# Design review: a minibinder against a bacterial Nif-specific regulatory protein

The starting design is a 73-residue minibinder that rests its second and third helices, and the loop between them, against a helix and nearby loops of a bacterial Nif-specific regulatory protein.

Target sequence: MNHVSQTATSKIIIGHAASTLEMKRLIETVAPSAGPVLVSGPTGAGKELVAQALHEDSGRSGELVAVNCAAIPAELMESELFGYEKGAFTGADKRRAGRFEQSDKGTLFLDEIGDMPPSLQTKLLRVLESHTVRRVGGSAEIPLDLRLVCATHKDLREMVENGSFRADLYYRLNVFPIDVPPLAERTDDIEAILKSLVAKHHKRNPSIKPPLFADSAYKALLAYDWPGNVRELRNVIDRAFVLFGGCEVTGQHVRENLLSLRLPNEINPIERDALWEATADLFGNPGPELPSYSSEPPKPEDYKPWFSHHDQIDLRGHLRDIEVVLIEAALGVSDGMVSHAADKLSIGRTTLIEKMKKLVIDKNGDGMST

Starting design: MEEFRRKFEEYLERLENSDLETIDKVLEDFQKYADEFLMEVIDSDDWNEAFKLIMEYPDKYNERKAELERESQ

This is the structural model for those sequences.
């Protein structure tokens, strides 16, 4: 029996969209080989995850060493990549191993390779050709056994044409090109990616209850074009934990508060999760089965499990929320006729009107005044 | 989800039977199982149900650890 489904790629790269599955298959095919990989795709689409998956499925025992060429000042990049001997420059008090040496027997990931200065492109090409590296200020050739993975959001072919990237280096890197689709081209994956991000965030911060995304929130997430891709989605989730931890997130919250950071006017309290769960079968039981009505009063035993999920309950708030839900349901089935709804609730019309005023419910059955 | 609920109860029992030397191992073992199960069901409605239970476990770990620390004074 084949165990292909247990690859690191399948655990690291979340999703089932057609473009995502094709990318995963290519990663799994290429990972055991030794040739360079060139990962292309928009900023924030997960090029670093491709490097991680390639490394973990490569069978290499060394580390995954990552370098972002856009983040290191050009004047420091040579010493970071290649290391240096004592005395190689003013301030070189001790010998240091560079990132190439640190990645020996493992994988070197060069992110934003298009930002590498031309002089260092020449040195990189020599490393690829010789399988050795020299420290700055040294003459020793240090043997390397590393896998090179490069990533870029830029068009390297255009850069070759205008002279900002070496043609000979480009063809040495472009052995196994892998394209990472933008999130907008893999929207079928958004729910799974969101779930994964929520679980990871909660694992790091277990004291913060996760936000609960309503269907309208998912529709809003699917409608957005995600210029920042998965990184932008992660930021949205981080905001949701801060602003809506333990609360419901609606599509309006997504559009107004999460896609840019803005404080909401209202936040649903955590106790509504308990009411939602308690009433789910009453309202969410479609198909042939009607809700079960019990003529027996509830017993304390029916509610004891609630206290295994909650340290405290706001009794007045909980009872008010139940009362609101039942009044809204009665108004809904009565087409907003208050006298008919009152009959269904077995209370007087005047009593229902007073409750609606106190609870800020209008007679259209759309009750919740904000 | 029946298998997950059974395993969750087993991990709760291991936590109740743990001591200060074993309690962190029990948490680590649970977290590895939970991560694997969540990935297995990520495309199904079972994910939400499993995640609700998984969210409870750190609180139970903290309660048990505090109990053990009081007993070891």
């Amino acid at each position: 029996m084949n165990h292909v489904s247990q690859t690191a790629t399948s655990k690291i790269i979340i999703g089932h969209a057609a473009s995502t599955l094709e990318m995963k298959r290519l990663i799994e095919t290429v990972a055991p080989s030794a040739g360079p990989v060139l990962v292309s795709g928009p900023t924030g689409a997960g090029k670093e995850l491709v490097a991680q998956a390639l490394h973990e499925d490569s069978g290499r025992s060394g580390e995954l060493v990552a370098v972002n060429c856009a983040a290191i000042p050009a004047e420091l990049m040579e010493s970071e990549l290649f290391g240096y001997e004592k005395g190689a420059f003013t301030g070189a008090d001790k010998r240091r191993a560079g990132r190439f040496e640190q990645s020996d027997k493992g994988t070197l990931f060069l992110d934003e390779i298009g930002d590498m200065p031309p002089s260092l492109q020449t040195k990189l090409l020599r490393v690829l050709e010789s399988h050795t590296v020299r420290r700055v200020g040294g003459s020793a050739e240090i043997p390397l056994d590393l896998r090179l993975v490069c990533a870029t959001h830029k068009d390297l072919r255009e850069m070759v044409e205008n002279g900002s990237f070496r043609a000979d280096l480009y063809y040495r890197l472009n052995v196994f090109p892998i394209d990472v689709p933008p999130l907008a081209e893999r929207t079928d994956d958004i729910e799974a990616i969101l779930k994964s991000l929520v679980a990871k965030h909660h694992k790091r911060n277990p004291s913060i209850k996760p936000p609960l995304f309503a269907d309208s929130a998912y529709k809003a997430l699917l409608a957005y074009d995600w210029p920042g891709n998965v990184r932008e989605l992660r930021n949205v989730i981080d905001r949701a934990f801060v602003l809506f931890g333990g609360c419901e997130v609606t599509g309006q919250h997504v559009r107004e508060n999460l896609l840019s950071l803005r404080l909401p006017n209202e936040i649903n309290p955590i106790e509504r999760d308990a009411l939602w769960e308690a009433t789910a079968d009453l309202f969410g039981n479609p198909g042939p089965e009607l809700p079960s009505y019990s003529s027996e009063p509830p017993k304390p035993e029916d509610y004891k499990p609630w206290f295994s999920h909650h340290d405290q309950i706001d009794l007045r708030g909980h009872l008010r929320d139940i009362e609101v839900v039942l009044i809204e349901a009665a108004l809904g089935v009565s087409d907003g006729m208050v006298s008919h709804a009152a009959d269904k609730l077995s209370i007087g019309r005047t009593t229902l009107i007073e409750k609606m005023k106190k609870l800020v419910i209008d007679k259209n059955g759309d009750g919740m005044s904000t | 989800m029946e298998e997950f609920r059974r395993k969750f109860e087993e991990y709760l029992e291991r936590l109740e039977n743990s001591d200060l030397e074993t309690i962190d191992k029990v948490l680590e073992d649970f977290q590895k199982y939970a991560d694997e199960f969540l990935m297995e069901v990520i495309d199904s409605d079972d994910w939400n149900e499993a995640f609700k239970l998984i969210m409870e476990y750190p609180d139970k770990y903290n309660e048990r650890k505090a109990e053990l620390e009081r007993e070891s004074q």

The binder's Phe51 sits among the target's Val198, Ala199, His202 and Pro210. Binder helix 2 meets target Lys203, the connecting loop reaches target His16 and Lys195, and helix 3 extends to target Pro206. Nothing here was measured: all structures and binding effects are model predictions.

## Candidate 1: proline in place of Phe51

Phe51, in binder helix 3, touches the target's Val198, Ala199, His202 and Pro210. With proline, predicted binding is much weaker, and no reliable pose emerges. Proline probably both empties this largely nonpolar site and disturbs the helix.

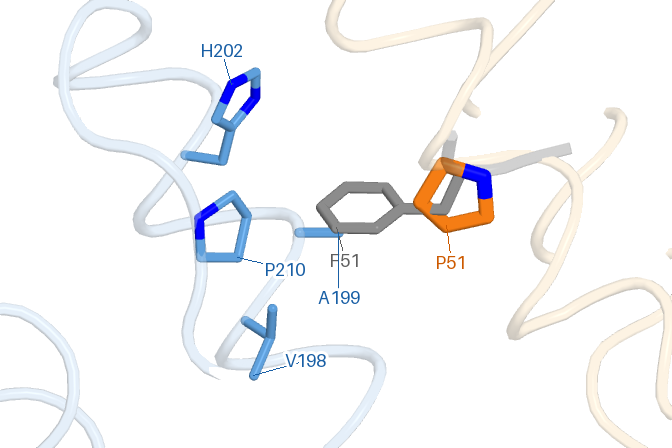
Proline (orange) in place of Phe51 (gray), overlaid on the earlier pose, with target Val198, Ala199, His202 and Pro210 (blue). Only one of the repeated predictions is pictured each time, with dashes for its possible hydrogen bonds; a bond that most other predictions lack is treated as absent in the text.

## Candidate 2: tryptophan in place of Pro58

Further along helix 3, Pro58 lies against the target's Pro206. Predicted binding is stronger, making this the running best. Tryptophan keeps that contact and adds target His202. The gain may reflect the added surface, the removal of a proline from a helix, or both.

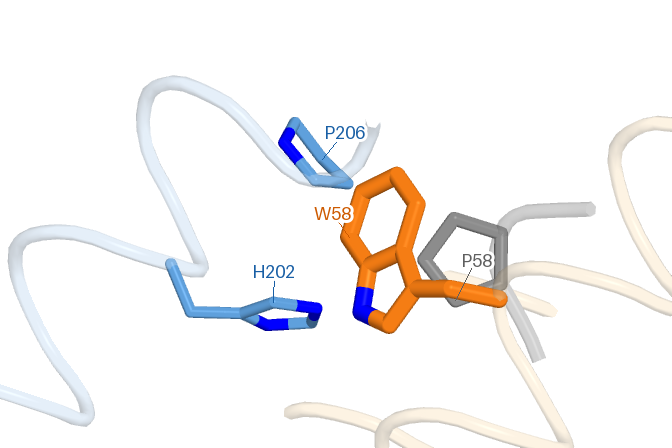
Tryptophan in place of Pro58, with target His202 and Pro206.

## Candidate 3: phenylalanine in place of Asp35

Asp35, in binder helix 2, forms a salt bridge with the target's Lys203. Predicted binding is essentially unchanged, so aspartate stays. The ring meets target Ala199 and Lys203, but the binder shifts and loses contacts elsewhere, which may cancel any benefit.

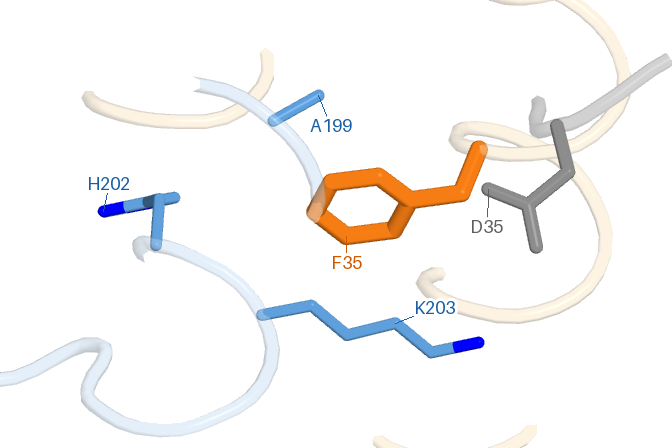
Phenylalanine in place of Asp35, with target Ala199, His202 and Lys203.

## Candidate 4: tyrosine in place of Gln31

Gln31, one turn earlier, leans on target Lys203. This mutation weakens predicted binding. Tyrosine hydrogen-bonds to target His202 and touches Lys203 and Pro206, while the binder's Met55 and Trp58 lose His202. The bulky ring may displace more useful packing than it supplies.

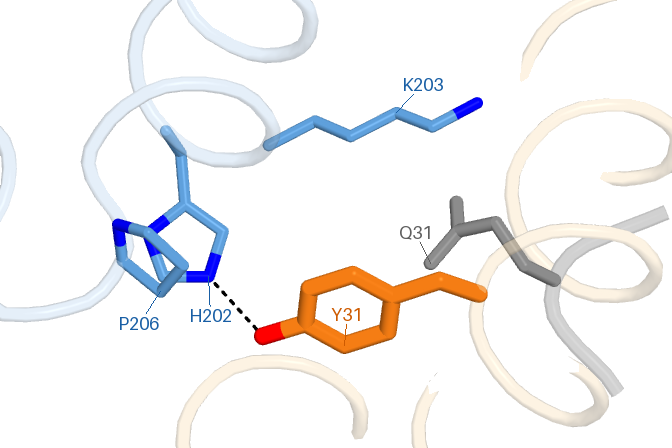
Tyrosine in place of Gln31, with target His202, Lys203 and Pro206.

## Candidate 5: valine in place of Ile42

In the binder's loop, Ile42 touches target Ala192 and Lys195, with a backbone hydrogen bond to the latter. Predicted binding comes out weaker. Valine preserves these interactions, although binder Met39 loses target Ile14. The shorter side chain perhaps supports this edge less well.

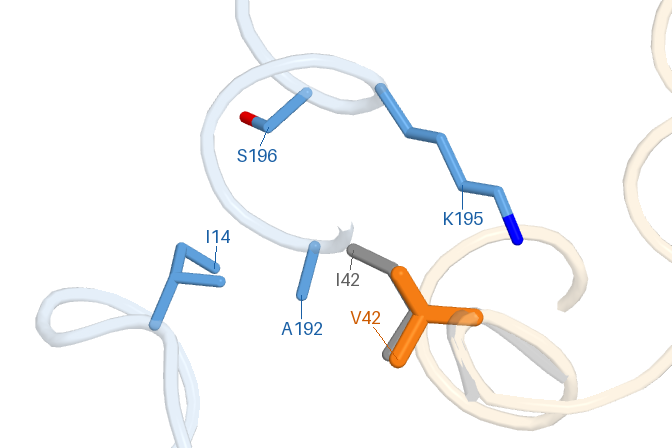
Valine in place of Ile42, with target Ile14, Ala192, Lys195 and Ser196.

## Candidate 6: methionine in place of Leu38

Leu38, in helix 2, only grazes target Ala199. Methionine gives weaker predicted binding, and the binder cannot be placed with confidence. So marginal a contact does not explain the result.

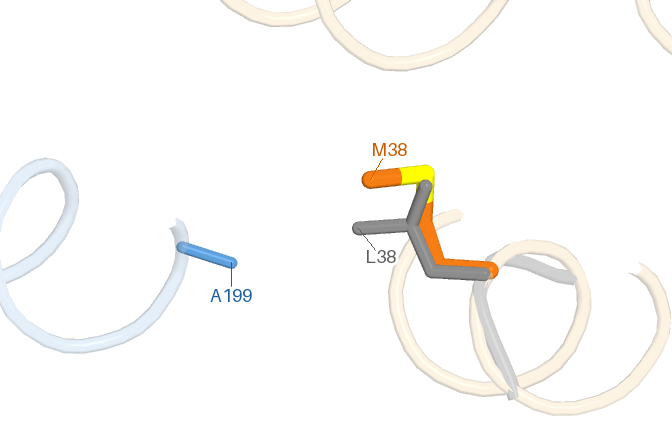
Methionine in place of Leu38, with target Ala199.

## Candidate 7: phenylalanine in place of Asp35, asparagine in place of Met55

Binder Asp35 pairs with target Lys203, while Met55, in helix 3, covers target His202 and Pro210. Together the mutations weaken predicted binding. In a shifted pose, phenylalanine touches target Ala199, Lys200 and Lys203, and asparagine retains only Pro210. Since phenylalanine alone is neutral, the short, polar asparagine is the likelier cause.

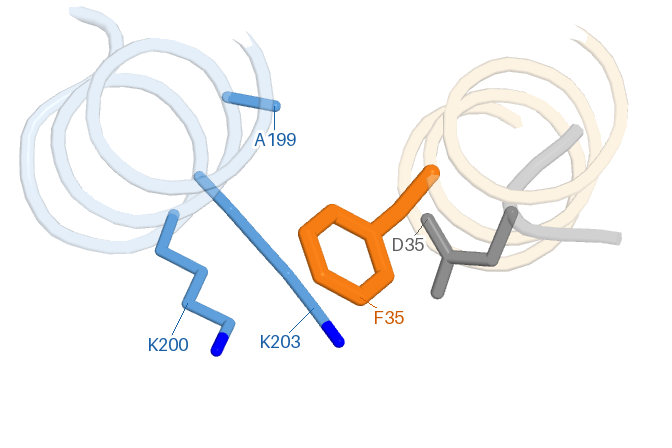
Phenylalanine in place of Asp35, with target Ala199, Lys200 and Lys203.

## Candidate 8: aspartate in place of Lys32, valine in place of Trp58

Lys32, in helix 2, has no consistent partner, and binder Trp58 touches target His202 and Pro206. Predicted binding is stronger, and both mutations carry forward.

Asp32 forms a salt bridge with target Lys203, and valine keeps both of tryptophan's partners. The pose moves, separating binder Ile42 from target Lys195. An acid plausibly suits this lysine-rich surface better than another lysine, but neither mutation is tested alone.

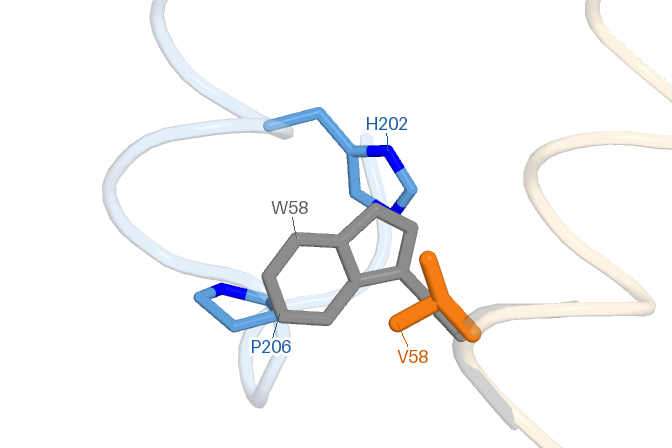
Valine in place of Trp58, the old binder overlaid on the new pose, with target His202 and Pro206.

## Candidate 9: phenylalanine in place of Asp35

In the new running best, Asp35 still pairs with target Lys203. This time phenylalanine strengthens predicted binding and is kept. It lies across target Ala199, Lys200 and Lys203, while binder Met39 and Ile42 gain target Ser196.

Lysine's long hydrocarbon stem makes a good surface for a ring. The contrast with candidate 3 may arise because Asp32 can now supply the negative charge, or because the pose differs.

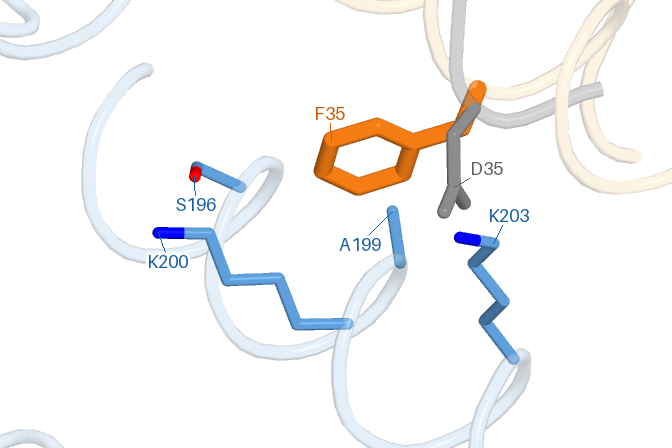
Phenylalanine in place of Asp35, with target Ser196, Ala199, Lys200 and Lys203.

## Candidate 10: alanine in place of Gln31

Binder Gln31 now touches target Lys203 and hydrogen-bonds to its backbone. With alanine, predicted binding is stronger, and this becomes the running best. The binder resettles, bringing Ala31 onto target Pro206, Leu27 onto target Pro206 and Ser207, and Leu38 onto target Ala199. A small side chain probably lets helix 2 sit closer, consistent with the tyrosine result.

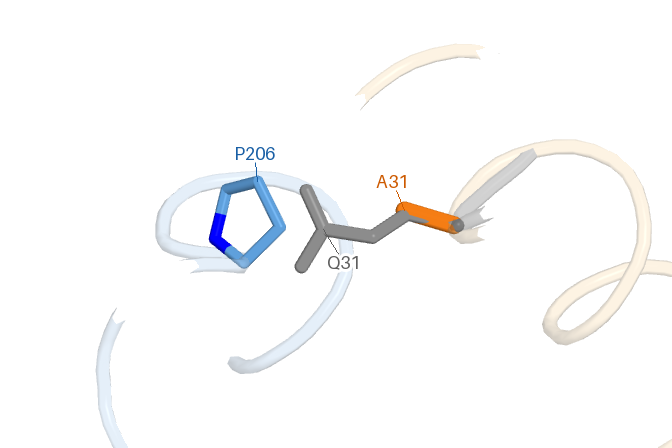
Alanine in place of Gln31, the old binder overlaid on the new pose, with target Pro206.

## Candidate 11: tyrosine in place of Phe35

Binder Phe35 covers target Ala199, Lys200 and Lys203. Predicted binding holds about level, and phenylalanine stays. Tyrosine has the same partners, so its hydroxyl appears to add nothing.

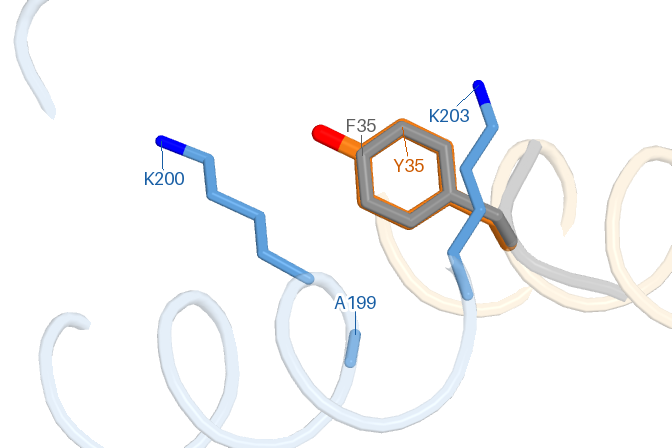
Tyrosine in place of Phe35, with target Ala199, Lys200 and Lys203.

## Candidate 12: tryptophan in place of Asp59

Asp59, in binder helix 3, lies against target Lys209 in a salt bridge. There is little change in predicted binding, and the running best stands. Tryptophan keeps touching Lys209 and reaches target Ile270 and Leu275. New packing may offset both the lost charge pair and the approach of binder Lys60 to the like-charged target Arg272.

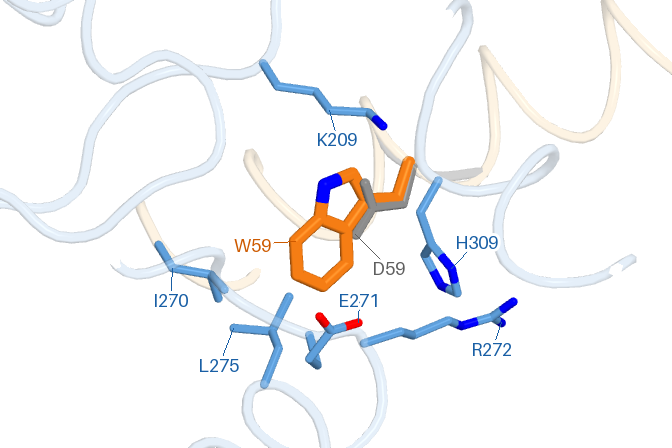
Tryptophan in place of Asp59, the old binder overlaid on the new pose, with target residues including Lys209, Ile270, Arg272 and Leu275.

## Candidate 13: glutamine in place of Asp59

Here a neutral amide replaces the acid paired with target Lys209. Predicted binding is far weaker. Glutamine leaves Lys209 and only brushes target Asp311, while binder Ala31 and Leu38 lose their partners. The likely cost is a salt bridge removed without comparable packing in return.

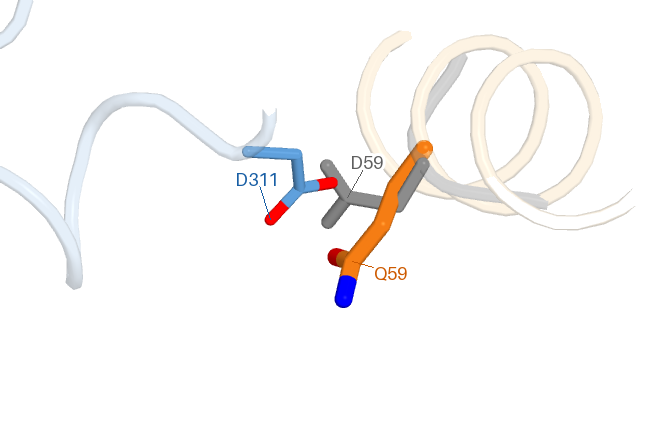
Glutamine in place of Asp59, the old binder overlaid on the new pose, with target Asp311.

## Candidate 14: tyrosine in place of Asp43, glutamate in place of Asp59

Asp43, in the binder's loop, hydrogen-bonds to target His16, and Asp59 pairs with target Lys209. The combination yields weaker predicted binding. The pose shifts, with tyrosine touching target Gly15, His16 and Ala192 and bonding to the Gly15 backbone, while glutamate scarcely reaches Lys209. Losing that salt bridge may matter, but the two effects cannot be separated.

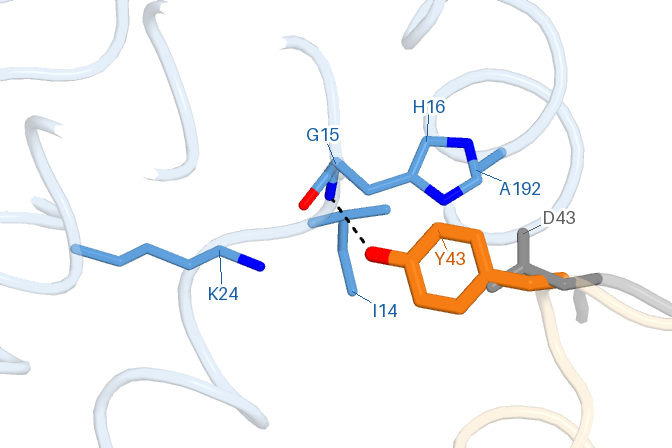
Tyrosine in place of Asp43, with target residues including Gly15, His16 and Ala192.

## Candidate 15: valine in place of Phe35

The ring of binder Phe35 spans target Ala199, Lys200 and Lys203. Valine leaves predicted binding about the same and is not adopted. It still touches Ala199 and Lys203, suggesting that modest nonpolar cover is enough.

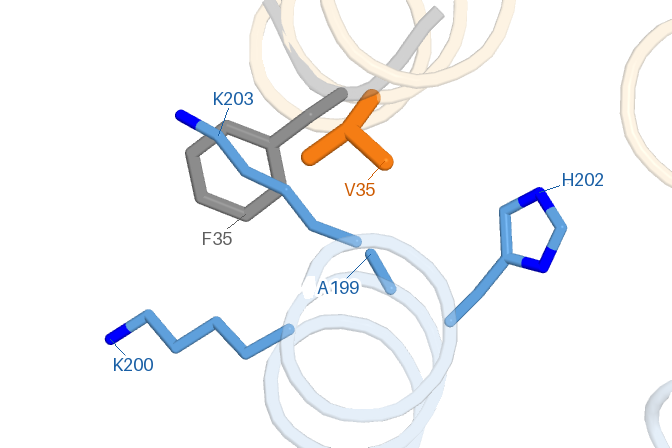
Valine in place of Phe35, with target Ala199, Lys200, His202 and Lys203.

## The final design and what the predictions favor

Candidate 10 is the best overall, differing from the start by Ala31, Asp32, Phe35 and Val58. Its predicted binding is much stronger than the starting design's, and its interface is modelled with confidence.

Final design: MEEFRRKFEEYLERLENSDLETIDKVLEDFADYAFEFLMEVIDSDDWNEAFKLIMEYVDKYNERKAELERESQ

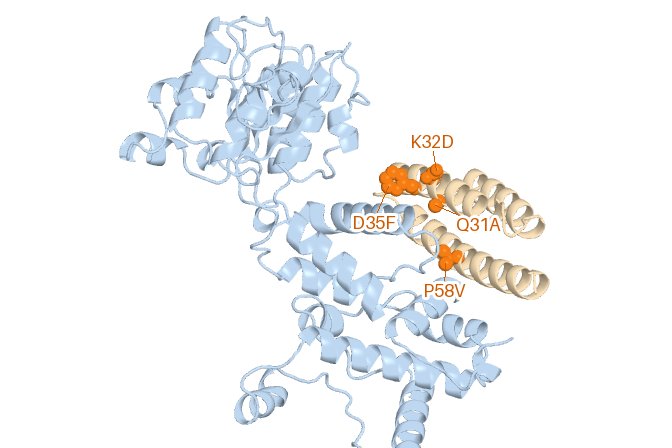
The final complex, with the target pale blue, the binder pale orange and side chains that differ from the start as orange spheres.

The predictions favor a nonpolar core to the interface: binder Phe51 against target Val198, Pro210 and Leu212, supported by Leu38, Ile42 and probably Met55. They prefer a small residue at binder position 31, while phenylalanine, tyrosine and valine serve similarly at 35. Asp32 and Val58 are supported only as a pair, and Asp32 has no steady target contact in the final pose. Binder position 59 fares best when it engages target Lys209, through aspartate's charge or tryptophan's surface.

On the binder, the predictions argue against proline in helix 3, tyrosine at 31, methionine at 38, valine at 42, glutamine at 59 and probably asparagine at 55.